R101 on RuvC: which binder side chains do the predictions favor around it?

R101 stands out at this site: a positively charged strand residue beside a mostly helical surface where acidic E85 and E89 sit among greasy M82, I86 and F90. The target is the Holliday junction resolvase RuvC from Nocardioidaceae, an enzyme family that cuts four-way DNA junctions. The binder is a 70-residue minibinder with a long acidic stretch at its start, followed by two helices, 2 and 3, that make most of the contacts.

Nothing here has been tested at the bench: structures and outcomes alike are computed, not measured.

Target sequence: MLRVLGANATAGTLWFVIADDAVLSTPDTVSFQLASGKSRSDALRAGADELAAFLQRHKVDRVALAEPQPTQTTYQSLLGRMTVEIVLEFGASAVGIELERVSRQRIKASLGLDGRGSTSDFAKTYIDEPLAPHWTKKRDVAAMAALACS

Starting binder, the first template: GDDDDDDDDFFDFDDDDDWDDEDDDDDSEPSAAEAKRAFALYKKARRIFESLPNTSSLESVFELIMKIIN

In silico complex, binder last:
Amino acid sequence: MLRVLGANATAGTLWFVIADDAVLSTPDTVSFQLASGKSRSDALRAGADELAAFLQRHKVDRVALAEPQPTQTTYQSLLGRMTVEIVLEFGASAVGIELERVSRQRIKASLGLDGRGSTSDFAKTYIDEPLAPHWTKKRDVAAMAALACS
Amino acid sequence: GDDDDDDDDFFDFDDDDDWDDEDDDDDSEPSAAEAKRAFALYKKARRIFESLPNTSSLESVFELIMKIIN
């Protein structure tokens, strides 16, 4: 049984879904942001530690991090997105958990999807029961990434 | 309101409220050229990050990425 954490970043927030043998579920924390009341260095270190602990307590075997949508990428969101993605990568590395970045094309190929649309568009028909909270354009993409690596 | 986002909570209906949170991120409306350029910058930053020694500190990586993107 392979437990994959799907992750998707929007600006400075990571969104999460767990796929456990392709069965989707919600971890105890649906999202992650850097703390805003600390120095930069303290916030980064605390974030990596928090994510490492999160990965271990959910017994995650692999992280599937969705790449940004090529047509929806903005300059304003890039720094926040890269920051939380990198913090997750440091957290996963600290506990020896493999992390893969997953493109929209990889998701389509892995799941046998055809046609045009964003990953969120594909999720609307591929996943029968959306999870709450924060599904559309957030956790639905995380779920698709996890399924593609399952 | 009476619009589509009043379905509450997760209950399939409540996901609409969560959508409002996403809209606040203001990630809509890039032109195709802007999105292509931003995505290319993301990929460049990613390659630079992946080329760094694995002994690099989080803070030093963040500072480098900040300079690349800003």

In the starting model, helix 2 of the binder brings Y42, R46, F49 and E50 to the area around R101, E85 and E89. Helix 3 lays L58, V61, F62, I65 and I69 over the greasy helical surface. Each design below is compared with the template of the moment, and a mutation is kept only if it comes out ahead.

1. The first design changes E to I at position 50, on binder helix 2. It comes out behind in the prediction, so the template stays as it is. E50 forms a salt bridge with target R101. I50 still packs against R101, but it has no charge to offer. Losing that charge pairing is the likely reason for the drop, though the pose also shifts.

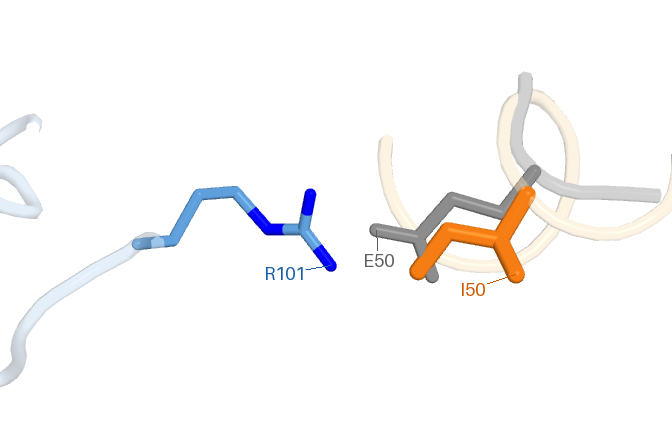
E to I at position 50, with target R101 drawn; the old side chain is gray, the new one orange and the target blue. Here and below, any dashes link polar atoms that lie close in one sampled model; the text counts only contacts that most of the models share.

2. Next is R to D at position 46, one helical turn before E50. The prediction puts it level with the template, which is not replaced. R46 packs on target M82 and R101 and pairs with E85 and E89, although it also sits close to the like charge of R101. D46 reverses the picture: it pairs with R101 and now lies near the like charge of E89. Binder K43 gains a salt bridge with E67, while E50 loses its own with R101. One plausible reading is that the gains and losses in charge pairing roughly cancel.

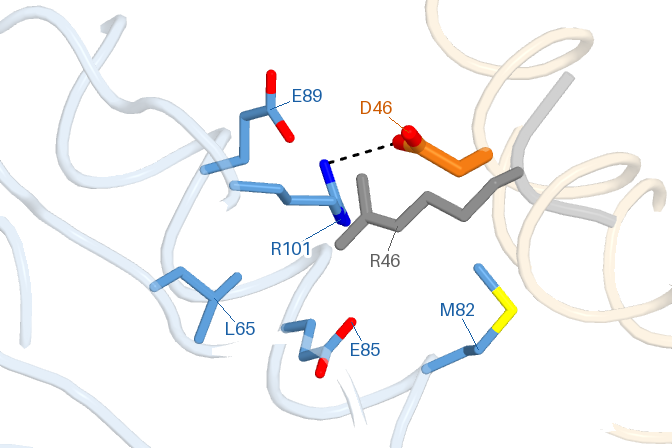
R to D at position 46, with target L65, M82, E85, E89 and R101.

3. This design carries L to I at position 58, on binder helix 3. It comes out ahead in the prediction and becomes the new template. Before and after, the side chain packs on target L44, V87 and F90, and neighboring E59 adds packing on R45. Leucine and isoleucine are equally greasy and equal in size, so the gain may come from the different branching suiting this pocket. The contact list alone doesn't settle it.

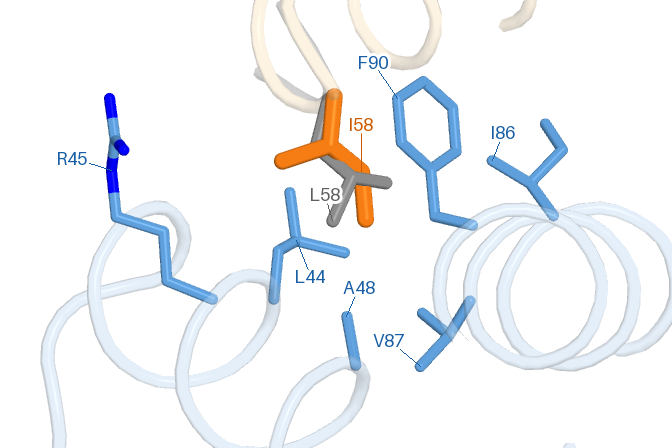
L to I at position 58, with target L44, R45, A48, I86, V87 and F90.

4. Now D to A at position 14, in the acidic loop near the start of the binder. The two designs are level in the prediction, and D14 stays in the template. Neither the aspartate nor the alanine holds a steady contact with the target. Removing a charge that touches nothing would be expected to matter little, even though the pose moves somewhat.

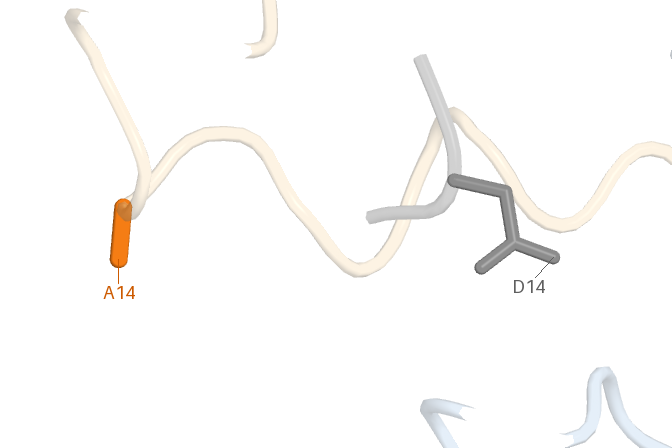
D to A at position 14, the old binder laid onto the new pose; no target residue is close enough to be drawn.

5. Position 58 comes up again, this time I to V. The design falls far behind in the prediction, and I58 is retained. V58 keeps its packing on target L44 and F90 but loses V87. Elsewhere, E59 gives up its hydrogen bond to S41 and E34 its packing on Y75, while I69 and N70 pick up contacts with Y75. Valine is smaller than isoleucine, so it probably fills the pocket less well, but the size of the drop is more than these contacts explain.

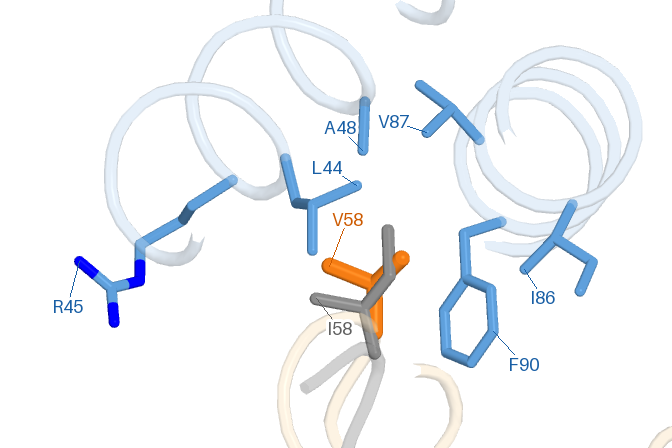
I to V at position 58, with target L44, R45, A48, I86, V87 and F90.

6. Two mutations arrive together: D to V at position 8, in the loop, and I to V at position 65, on helix 3. The pair is level with the template in the prediction and isn't carried forward. Position 8 has no steady target contact with either residue. At position 65, both side chains pack on target M82 and I86, and I58 adds packing on I86. The smaller valine seems to be enough at 65, in contrast to 58, though the two changes were not separated.

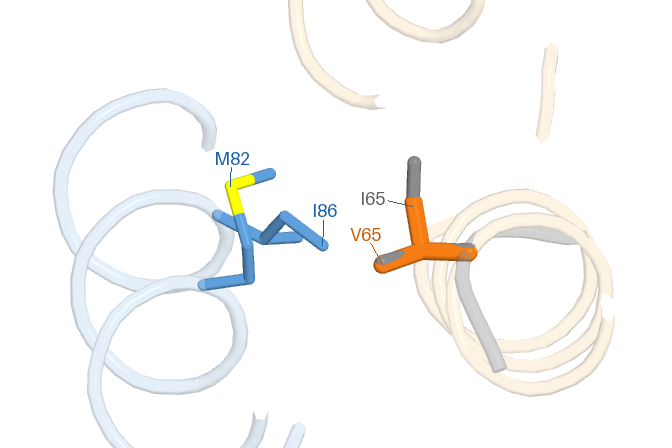
I to V at position 65, with target M82 and I86.

7. Here Y becomes R at position 42, on helix 2. The prediction places this design far behind, and Y42 stays. The tyrosine packs on target P68, L78, R81, M82 and E85, and also hydrogen-bonds to E85. With arginine, the model can't settle on a reliable placement, so there are no new contacts to interpret. A likely problem is that a positive charge replaces an aromatic ring in a spot that already holds target R81.

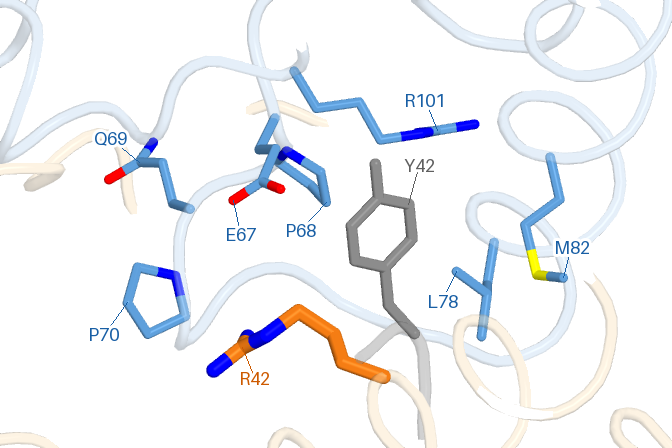
Y to R at position 42, with target E67, P68, Q69, P70, L78, M82 and R101.

8. The mutation is F to L at position 49, also on helix 2. This design comes out far ahead in the prediction, and L49 enters the template. The result is puzzling on contacts alone: F49 packs on target I86, E89 and F90, whereas L49 makes only faint contact with M82 and I86. K43 gains a salt bridge with E67 but moves close to the like charge of R101, and I69 loses its packing on M82. Leucine is smaller and not aromatic, which may relieve crowding, but the contacts don't show that.

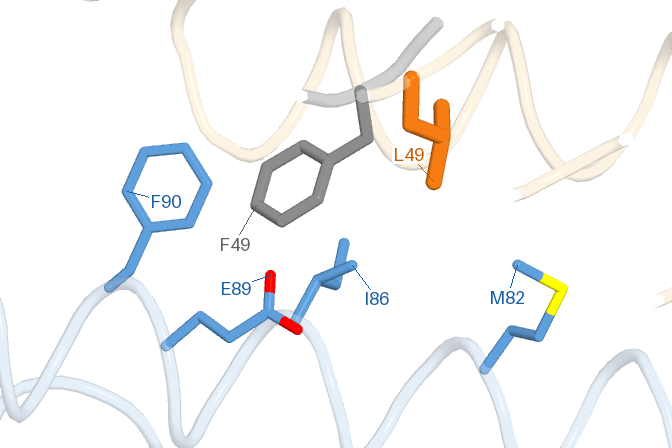
F to L at position 49, with target M82, I86, E89 and F90.

9. D to E at position 17, on helix 1, is combined with R to V at position 46. The prediction has the pair level with the template, which is left alone. E17, like D17, has no steady contact. V46 gives up the salt bridges with target E85 and E89 and the packing on M82, keeping only its packing on R101. In exchange, Y42 gains a hydrogen bond to R101 and D14 a salt bridge with R104. Valine also removes the positive charge that sat near R101, which may help offset the lost pairs.

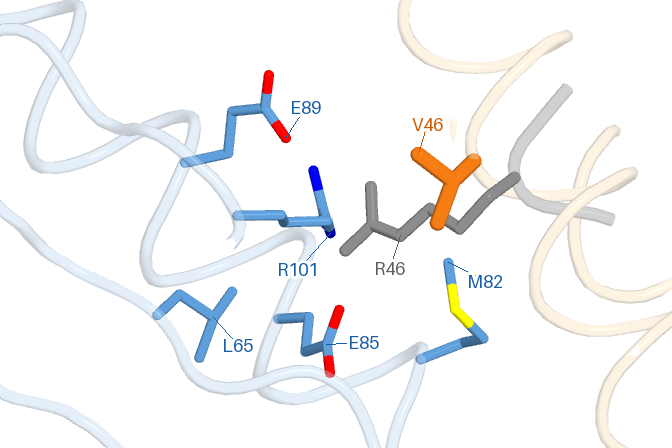
R to V at position 46, with target L65, M82, E85, E89 and R101.

10. D to E at position 17 is now tried alone. It is level in the prediction, so D17 remains. Neither side chain reaches the target steadily, and both carry the same negative charge, so little change is expected. The one contact that differs is E34's packing on Y75, which disappears.

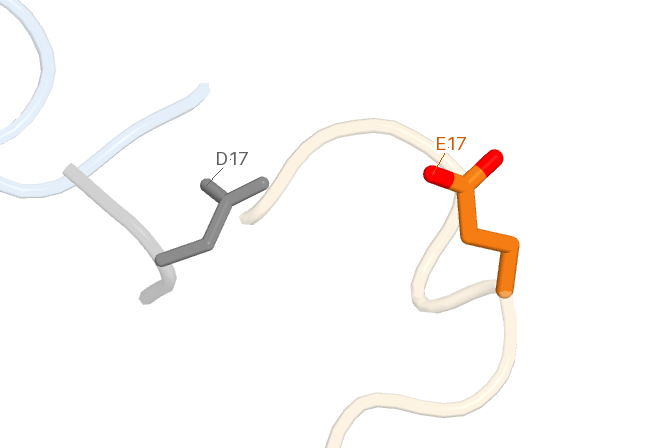
D to E at position 17, the old binder laid onto the new pose; no target residue is close enough to be drawn.

11. R to V at position 46 returns, paired with P to L at position 53, near the end of helix 2. Together they come out ahead in the prediction, and both join the template. V46 again packs on target R101 alone, and Y42 again hydrogen-bonds to R101. P53 touches nothing steadily, while L53 packs on E89, F90 and S93, and L49 now packs on I86 and E89. The new greasy contact at 53 is a reasonable candidate for the gain, but P53L was never tried alone, so the credit stays shared.

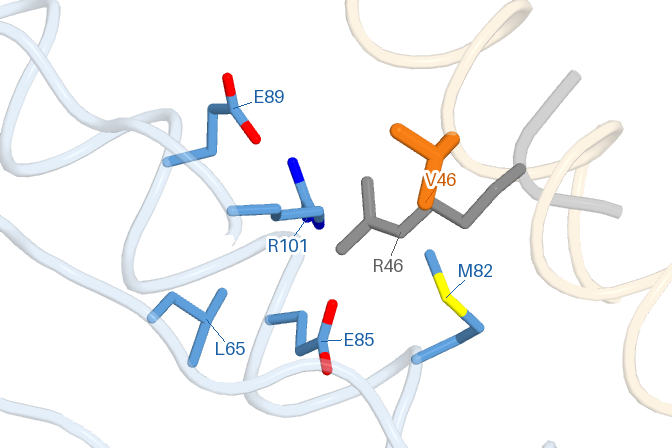
R to V at position 46, with target L65, M82, E85, E89 and R101.

12. K to Y at position 43 is joined by I to F at position 69, near the end of helix 3. This design comes out behind in the prediction, and neither mutation is kept. Y43 swaps a salt bridge with target E67 for a hydrogen bond and packing on the same residue. F69 keeps I69's packing on L78, L79 and M82, and adds packing and a backbone hydrogen bond to Y75. Meanwhile P30, E34 and A38 each lose a contact. The lost charge pair at 43 may hurt, but the two changes can't be told apart.

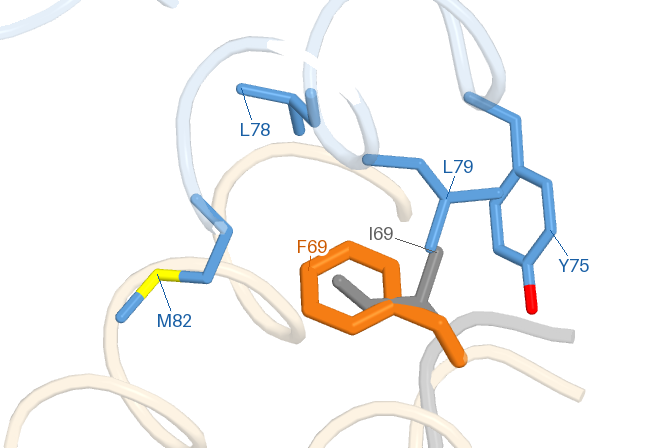
I to F at position 69, with target Y75, L78, L79 and M82.

13. Next, F to P at position 62, in the middle of helix 3. The prediction drops it far behind, and F62 stays in the template. F62 packs on target R40, L44, T83 and I86; P62 reaches only R40 and L44. L49 also loses its packing on E89 and F90. Proline is smaller, not aromatic and poorly suited to the middle of a helix, which probably accounts for much of the loss.

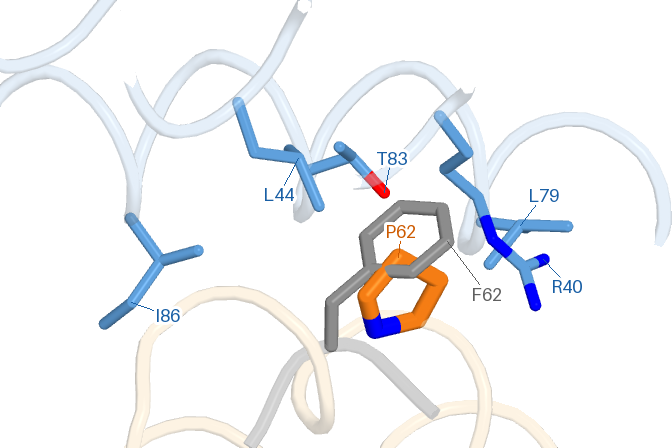
F to P at position 62, with target R40, L44, L79, T83 and I86.

14. M to Y at position 66, on helix 3, gives a design level with the template in the prediction, and M66 is retained. The methionine makes only light contact with target L79, M82, T83 and I86. The tyrosine packs on L79, and F62 now reaches L79 too. Extra aromatic packing on one residue seems to add little here.

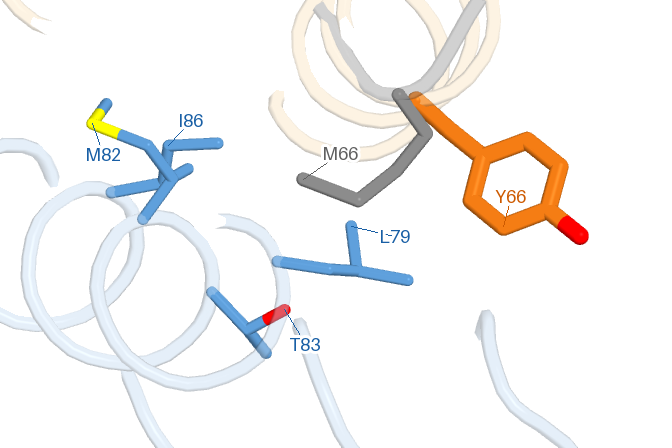
M to Y at position 66, with target L79, M82, T83 and I86.

15. D to E at position 2 comes with R to L at position 37, on helix 2. The pair is level in the prediction, so the template keeps D2 and R37. Position 2 has no steady contact either way. R37 hydrogen-bonds to target Y75, and L37, which has no polar group to do so, touches nothing steadily. F13 gains packing on Q72, while E34 loses Y75. That hydrogen bond appears to contribute little.

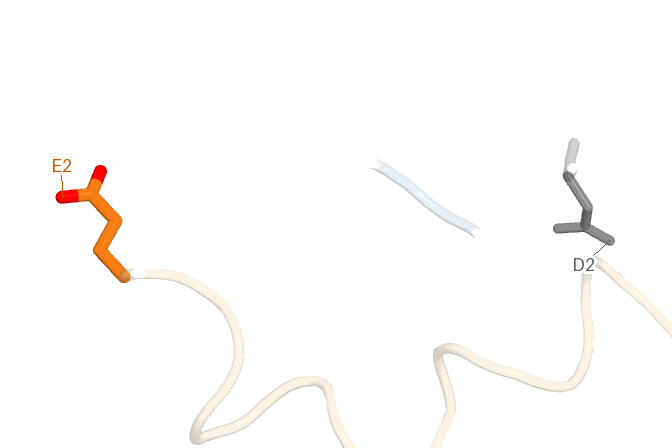
D to E at position 2, the old binder laid onto the new pose; no target residue is close enough to be drawn.

16. At position 45, on helix 2, A is changed to L. The prediction calls it level, and A45 stays. Both side chains pack on target M82, so the larger leucine finds no new partner, and E34 loses its packing on Y75. Added greasy bulk probably helps only where there is more surface to cover.

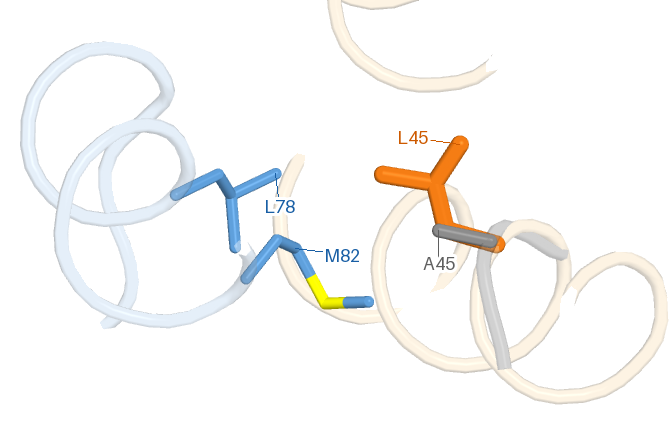
A to L at position 45, with target L78 and M82.

17. F to P at position 13, in the acidic loop, is level with the template in the prediction and isn't adopted. Neither residue makes steady contact with the target. Losing an aromatic ring that isn't being used would be expected to cost little.

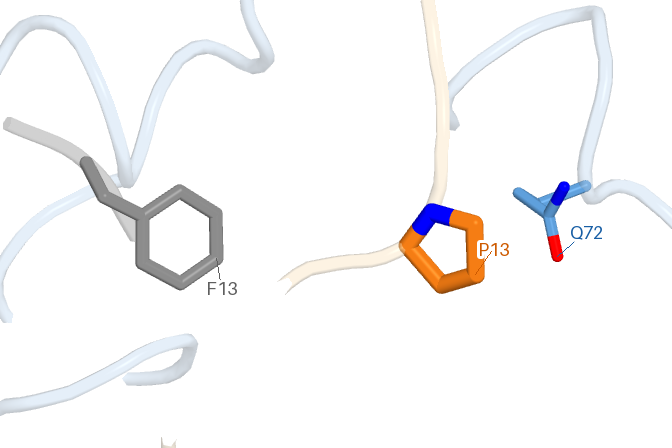
F to P at position 13, the old binder laid onto the new pose, with target Q72.

18. D to N at position 16, on helix 1, also comes out level in the prediction, and D16 remains. The aspartate only grazes target T136 and K138, and the asparagine has no steady contact. The negative charge is probably too loosely placed near K138 to matter much. E34's packing on Y75 is lost again.

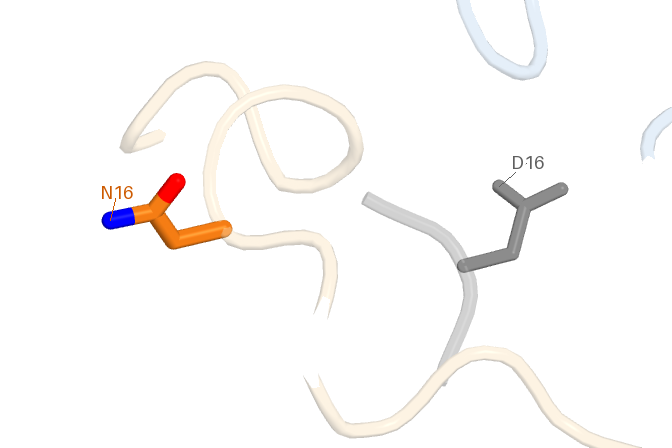
D to N at position 16, the old binder laid onto the new pose; no target residue is close enough to be drawn.

19. D to N at position 14 removes the same loop charge as the earlier alanine. It is level with the template in the prediction, which doesn't change. Neither side chain has a steady target contact, so the missing charge has no evident partner to lose.

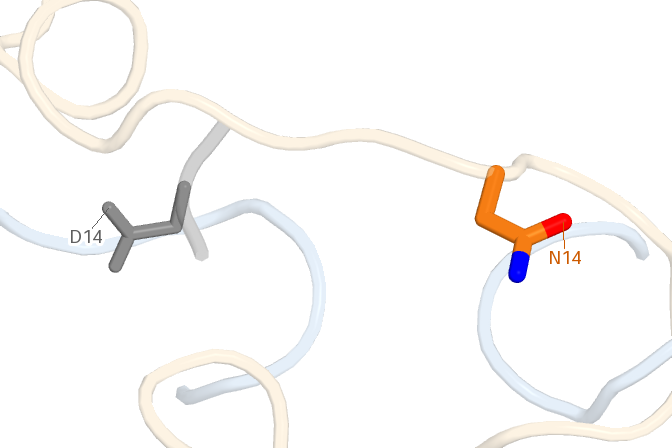
D to N at position 14, the old binder laid onto the new pose; no target residue is close enough to be drawn.

The best design overall is therefore the template with I58, L49, V46 and L53, and it comes out far ahead of the starting binder in the prediction.

Final binder sequence: GDDDDDDDDFFDFDDDDDWDDEDDDDDSEPSAAEAKRAFALYKKAVRILESLLNTSSIESVFELIMKIIN

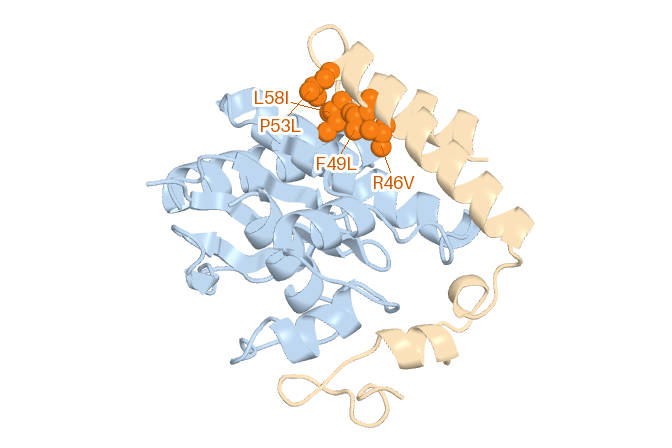
The whole final complex, target pale blue and binder pale orange, with the side chains that differ from the start as orange spheres.

What does this target want from a binder? The predictions favor a greasy helix 3 of the right size. Position 58 does best with isoleucine against L44, V87 and F90; leucine is behind it and valine far behind. Position 62 wants phenylalanine, not proline, over R40, L44, T83 and I86. Position 65 seems to accept isoleucine or valine.

On helix 2, position 42 wants tyrosine, which packs around L78, M82 and E85 and can hydrogen-bond as well; arginine there is the change to avoid. Position 49 favors leucine over phenylalanine, for reasons the contacts leave open. Position 50 should keep its glutamate to pair with R101, since isoleucine does worse.

Position 46 is more forgiving: arginine, aspartate and valine give similar predictions, and valine is in the best design only alongside L53. Leucine at 53, packing on E89, F90 and S93, looks useful but wasn't isolated. Keeping lysine at 43 and isoleucine at 69 is the cautious choice, because changing both together does worse.

Changes at 37, 45 and 66 and in the acidic stretch bring no predicted gain, so effort is better spent elsewhere. The contact between E34 and Y75 comes and goes in designs that score level, so it is a poor guide by itself. More broadly, a longer contact list doesn't guarantee a better prediction: L49 touches less than F49 when it first appears, yet comes out far ahead.